Mutating a nanobody against Hexamita inflata frataxin

The target is frataxin from Hexamita inflata, or possibly one domain of it: MNSHVCKCEPFTAIADKCLEEVTKYIDKKLPDAETKESHGVFAFKTDAGEFVLNRQVPEKQMWLSSPVSGPSHFDYVQNRFYEKNKKIGLSELLEKEIDQILKQ

The starting nanobody, numbered sequentially like the target, is: QVQLQESGGGLVQAGGSLRLSCAASGSISSIYEMGWYRQAPGKQRELVAAISSTGYTLYANSVKGRFTISRDNAANTVYLQMNSLKPEDTAVYYCNVFLETRDGEFGNYWGQGTQVTVSS

Backbone model:
């Protein structure tokens, strides 16, 4: 019985692509921000504080620690990451909060 | 090199209260998020509450108004005050901590779990 390991690979690939897309977005929007990348983690510093985005493979979620809105735990549903308790997508939340920081 | 020490579970009658604690120790530079998940028999593990280093919180809808998460940053400890407990709160409660070690490695740590049983 070797099927249990195979179920994690599709989420990991989706999550790592998400991390790559967020990294590119932040590099473009905040080119001077101090960033740190680790396996499954992307962190960046802003004037509002540090954001940390990390994949949570056992939960099949992306977790964001935001200095603006606190913790968000996103499920992957219908080809996007969505936080059911806040009723907001990952891209929507980041775009909103980064735009807010840039207007300061 | 990070250890989690959970405590506070047990058996309580409906309407009662319990307080869970989880202390993180070891080679810790920063803690970004601390929180609690729970898993009842036959169910998926679910978020209960989470708290950031700056005090912002996230609660599952099923516990809002009854449970309060807090943290003591100096002690690297997270608490869950559970009031007005109901039989459906019966589950194993897991502490979760997302942190950076002093070597610069990010880590996500889960406690071994503590049983909470609410009798009617």
């Amino acid at each position: 019985m070797n099927s249990h390991v195979c179920k994690c690979e599709p989420f990991t690939a989706i999550a790592d692509k998400c991390l790559e897309e967020v990294t590119k977005y932040i590099d473009k929007k905040l080119p001077d921000a101090e960033t740190k990348e680790s396996h499954g983690v992307f962190a960046f510093k802003t004037d509002a504080g540090e954001f940390v985005l990390n994949r949570q493979v056992p939960e099949k979620q992306m977790w964001l620690s935001s200095p603006v809105s606190g913790p968000s735990h996103f499920d992957y549903v219908q080809n996007r990451f969505y936080e059911k308790n806040k009723k907001i997508g990952l891209s929507e939340l980041l775009e909103k909060e980064i735009d807010q920081i840039l207007k300061q | 090199q990070v250890q989690l020490q959970e405590s506070g579970g047990g058996l309580v009658q409906a309407g009662g209260s319990l307080r869970l604690s989880c202390a993180a120790s070891g080679s810790i530079s920063s803690i970004y998020e601390m929180g609690w998940y729970r898993q009842a028999p036959g169910k998926q593990r679910e978020l209960v509450a989470a708290i950031s280093s700056t005090g912002y919180t996230l609660y599952a809808n099923s516990v809002k108004g009854r449970f309060t998460i807090s943290r003591d940053n100096a002690a690297n400890t997270v608490y869950l005050q559970m009031n007005s407990l109901k039989p459906e709160d019966t589950a194993v409660y897991y502490c979760n901590v997302f942190l950076e070690t002093r070597d610069g490695e990010f880590g996500n740590y889960w406690g071994q779990g503590t049983q909470v049983t609410v009798s009617s």

All structures and outcomes here are computed predictions, with no experimental confirmation.

The first trial, E33N in the binder's CDR1, is predicted to destabilize the complex. E33 hydrogen bonds to target H73 and lies against both it and P71. The shorter, neutral asparagine keeps P71 but leaves H73, bonding instead to target S65 and the L64 backbone. The new bonds apparently do not repay the loss, and the starting design remains the running best.

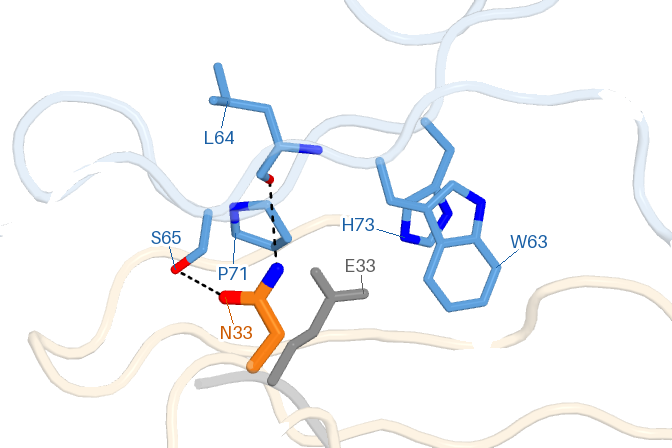
E33N near target L64, S65, P71 and H73, with the old side chain in gray, the new one in orange and target residues in blue. These views use one predicted model apiece and draw its polar contacts as dashes; the discussion ignores those that don't recur across predictions.

With F106N in CDR3, computed binding goes down. The phenylalanine covers target K36, V41 and V52, whereas asparagine reaches only V41. A small polar group is probably a poor partner for two valines and the hydrocarbon stem of a lysine. F106 stays.

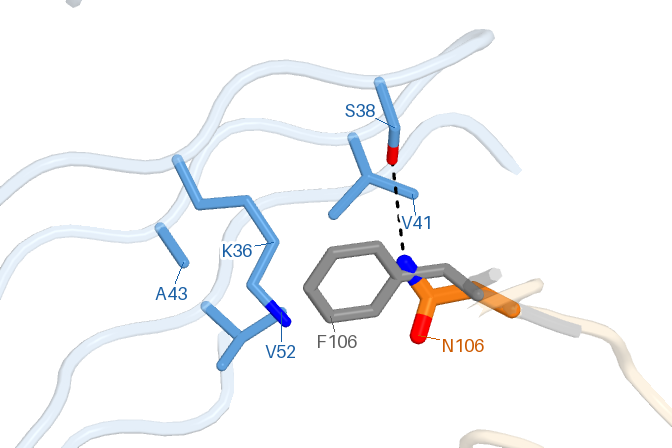
F106N near target K36, V41 and V52.

S52M in CDR2 is expected to give a stronger binder. Serine only grazes target G70 and P71, while the long, flexible methionine settles against both and extends to S65 and S66. Filling this space plausibly explains the gain, and M52 enters the running best.

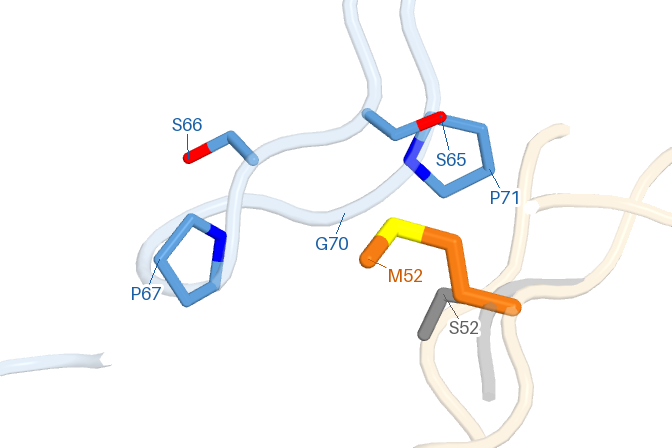
S52M near target S65, S66, G70 and P71.

For Y56D+F98L, the predicted effect is strongly negative. In CDR2, binder Y56 lies along target loop residues V68, S69 and G70, and the short aspartate retains only G70. In CDR3, leucine keeps the contacts of F98 with target V52 and N54. Lost loop coverage is the likelier cause, but the paired mutations cannot be separated. Neither is kept.

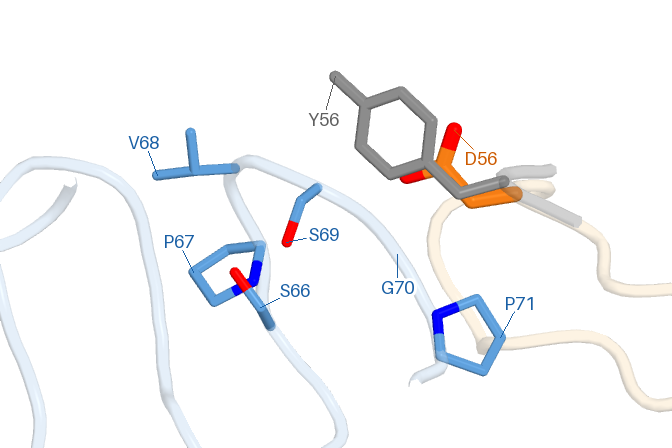
Y56D, from Y56D+F98L, near target V68, S69 and G70.

L58V in CDR2 is predicted to destabilize the complex greatly. Leucine spans target P71, S72, H73 and K86, but valine, one carbon shorter, touches only P71. Binder N61 also loses a backbone hydrogen bond to target N85. Hydrophobicity without reach seems insufficient, so L58 is retained.

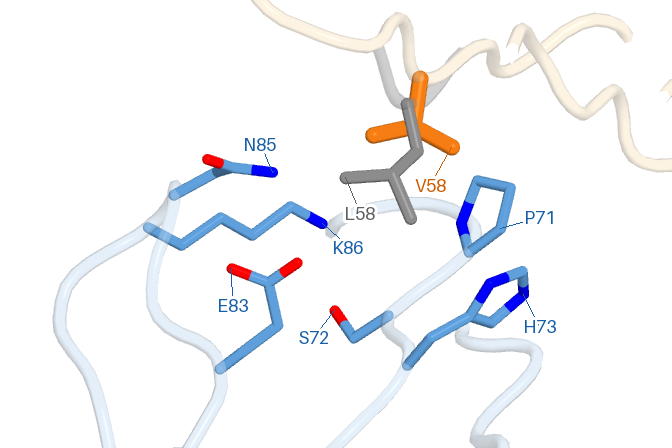
L58V near target P71, S72, H73 and K86.

I51V, also in CDR2, leaves computed binding about the same. Either side chain only brushes target P71, so removing a methyl group changes little at the interface. The running best keeps I51.

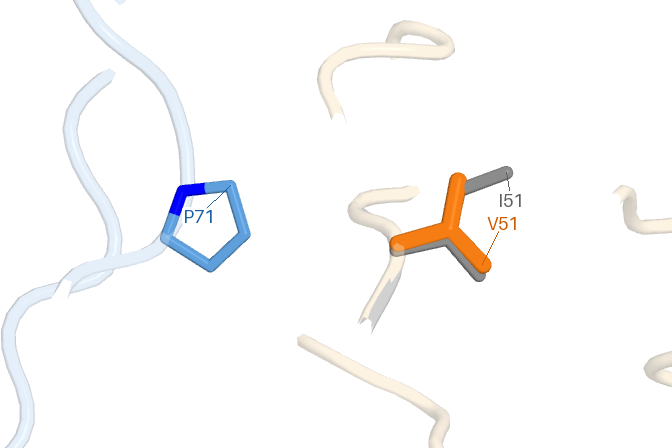
I51V near target P71.

With L58I, the design is expected to be a much weaker binder. Isoleucine contacts target P71 and H73 but misses S72 and K86, and binder E33 loses its packing against P71 and H73. Isoleucine is the same size as leucine but, like valine, branches next to the backbone, which suggests that shape matters here. The mutation is dropped.

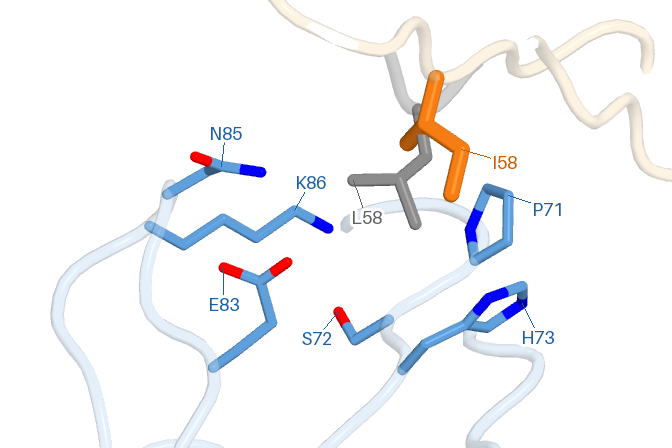
L58I near target P71, S72, H73 and K86.

Computed binding goes down sharply with F106V. In the running best, the ring rests on target K36, S38 and V41, while valine holds only V41. Since this replacement is nonpolar, the loss points to a need for breadth as well as hydrophobicity. F106 again stays.

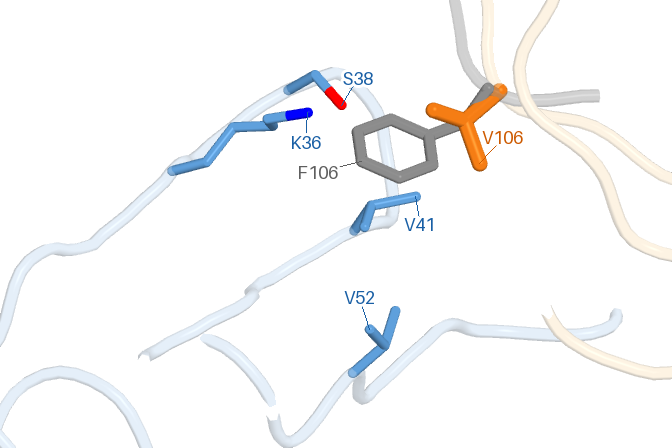
F106V near target K36, S38 and V41.

The predicted effect of T54N in CDR2 is positive. Threonine has no persistent target contact, and asparagine just reaches the edge of target S66 and P67. Such light contact does not clearly explain the gain, but the mutation joins M52 in the running best.

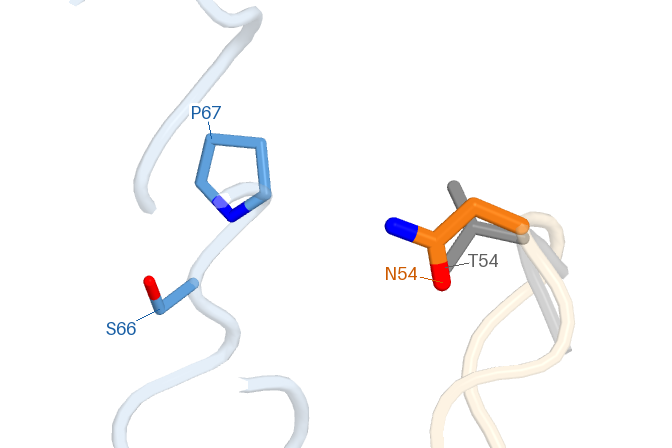
T54N near target S66 and P67.

N54D, at that same binder position, is predicted to destabilize the complex. Aspartate still skims target P67 but no longer S66. Because the two side chains are nearly identical in shape, the likely cost is the negative charge or the loss of the amide's hydrogen bond donor. The binder keeps N54.

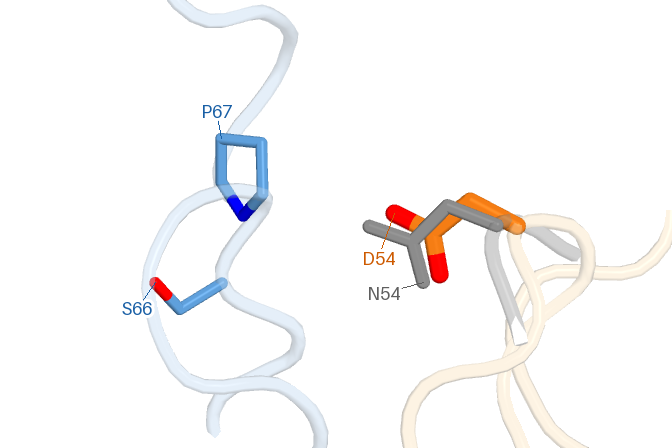
N54D near target S66 and P67.

L58I, now tried on the updated running best, sends computed binding far down. Once more isoleucine keeps target P71 and H73 while giving up S72 and K86. Binder E33 and Y37 also stop packing against H73, and binder A50 against P71. The repeat supports a preference for leucine's shape, and L58 remains.

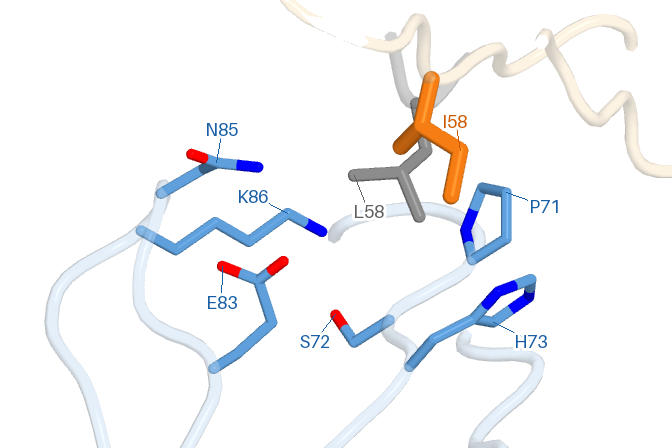
L58I near target P71, S72, H73 and K86.

Y59A in CDR2 has an essentially neutral predicted effect. Tyrosine and alanine both make only glancing contact with target N85, so the ring appears to add little to the interface. The running best is unchanged.

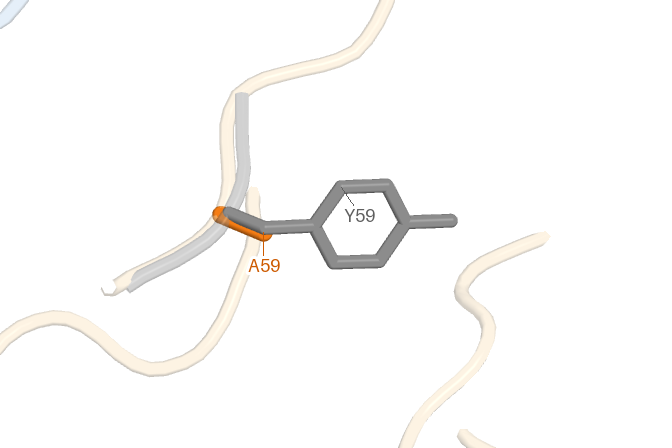
Y59A, with no target residue close enough to be drawn.

Y56Q+L58Y is expected to make a much weaker binder. The glutamine gives up tyrosine's contacts with target V68, S69 and G70 and merely grazes P67. The new tyrosine at 58 moves toward that loop, hydrogen bonding to the V68 and G70 backbones and keeping P71, but abandoning S72, H73 and K86. The whole binder shifts, and its E33 loses the bond to target H73. The new bonds seem not to offset this disruption, though neither mutation can be blamed alone. Both are discarded.

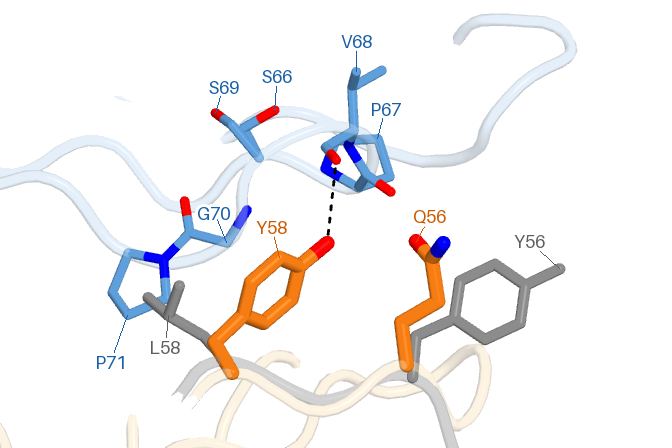
Y56Q+L58Y near target V68, S69, G70 and P71, with the old binder laid onto the new pose.

F98S in CDR3 is predicted to stabilize the complex. Phenylalanine lies against target V41, V52 and N54, whereas serine only brushes W63. Binder Y32 gains contact with target S65, but several other contacts disappear, including the hydrogen bond from binder N108 to target Q56. Removing the ring may let neighboring residues settle better, although the contacts do not establish this. S98 is carried forward.

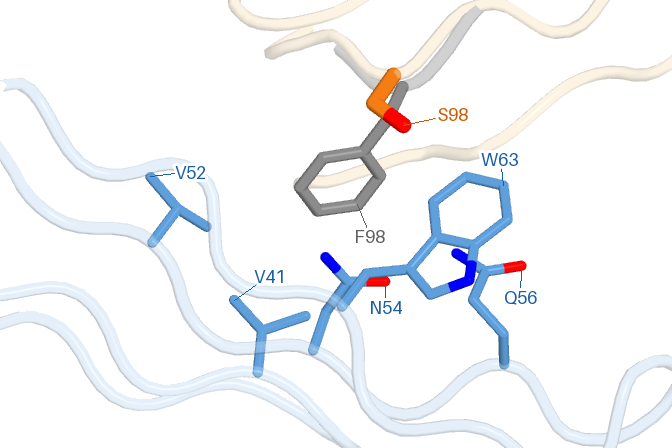
F98S near target V41, V52, N54 and W63.

With F106W, computed binding goes down. Phenylalanine here contacts target K36 and V41. The larger tryptophan keeps V41 and adds A43 and V52 but leaves K36, and binder Y32 loses target S65. Every replacement tried at 106 gives up K36, suggesting that this contact matters more than extra bulk. F106 is retained.

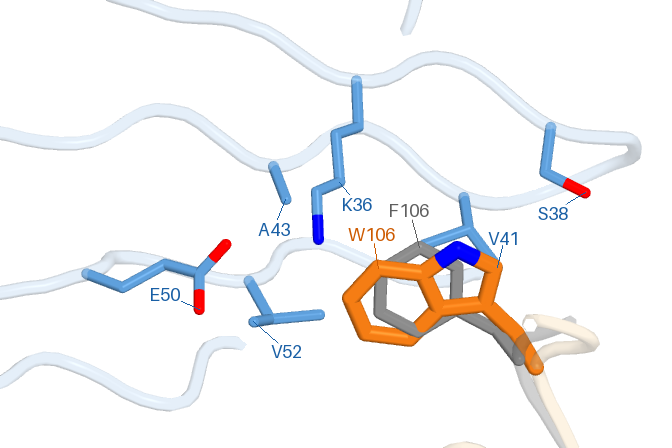
F106W near target K36, V41, A43 and V52.

For Y56K+L99V, the predicted effect is positive. Binder Y56 now runs along target P67, V68, S69 and G70, and lysine preserves all but S69, probably through its long hydrocarbon stem. The aspartate and glutamine tried earlier lost most of this loop. Position 99 in CDR3 has no lasting target contact as either leucine or valine. The contacts do not explain the gain or show which mutation supplies it, and both enter the running best.

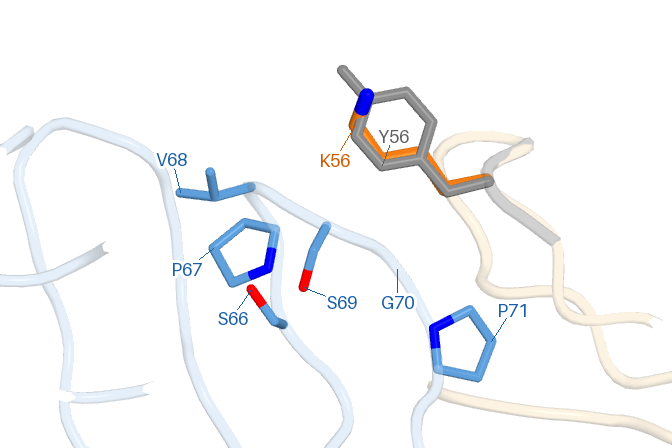
Y56K, from Y56K+L99V, near target P67, V68, S69 and G70.

Y32M in CDR1 is expected to give a weaker binder. Tyrosine touches both target V52 and S65, while methionine keeps only V52. Binder E100 is no longer close to the like-charged target E50, but any relief is apparently outweighed by losing the broad ring. Y32 stays.

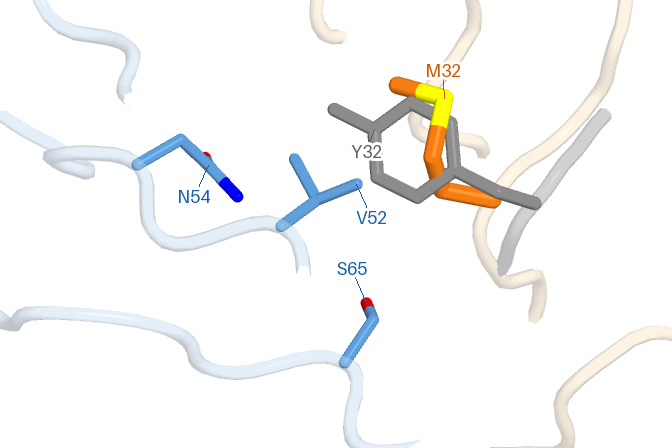
Y32M near target V52 and S65.

A50S in CDR2 makes no appreciable difference to computed binding. Both small side chains sit against target P71, and the added hydroxyl finds no new target partner. The running best keeps A50.

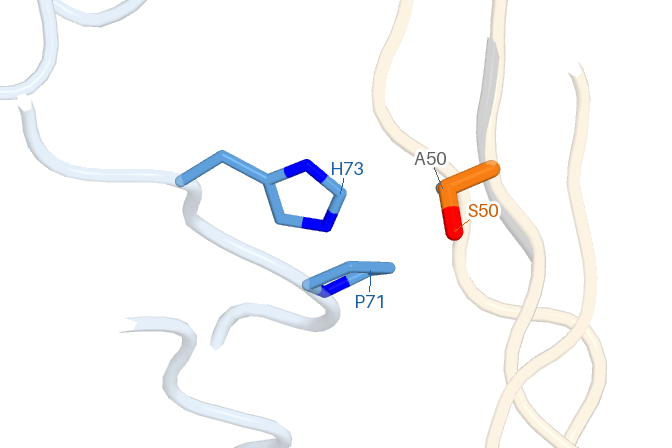
A50S near target P71 and H73.

The overall best carries S52M+T54N+Y56K+F98S+L99V. Its interface is predicted with confidence, and it is expected to be a much stronger binder than the starting design.

Its sequence is: QVQLQESGGGLVQAGGSLRLSCAASGSISSIYEMGWYRQAPGKQRELVAAIMSNGKTLYANSVKGRFTISRDNAANTVYLQMNSLKPEDTAVYYCNVSVETRDGEFGNYWGQGTQVTVSS

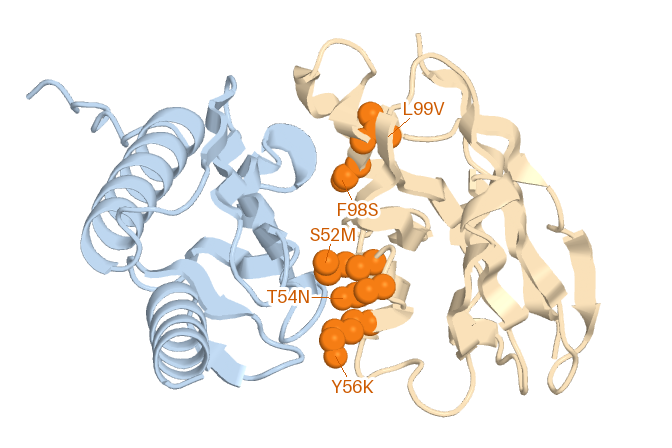
The final complex, with the target in pale blue, the binder in pale orange and the side chains that differ from the start as orange spheres.

Against this frataxin, the predictions favor close coverage of the target stretch from S65 to H73. Binder position 58 is best served by leucine, which reaches from target P71 to K86, and position 52 by a long, flexible methionine. Glutamate at binder 33 hydrogen bonds to target S65 and H73, while tyrosine at 32 links target V52 and S65. Binder 56 suits a side chain that can lie along the target loop, such as tyrosine or lysine, although lysine was tried only together with L99V. Neutral asparagine is preferred at binder 54.

In CDR3, the predictions favor phenylalanine at 106, against target K36, V41 and V52, and a small serine over phenylalanine at 98. The modelled interface also relies on contacts that were never mutated: binder Y37, N96 and W110 against target W63, hydrogen bonds from Y37 to target Q61 and H73, and salt bridges from binder R45 to target E59 and from binder E100 to target K36.

The predictions argue against valine or isoleucine at binder 58, smaller or bulkier replacements at 106, aspartate at 54, asparagine at 33 and methionine at 32. The pairs Y56D+F98L and Y56Q+L58Y are also best avoided. Binder positions 50, 51 and 59 tolerate the substitutions tried but show no predicted gain from them.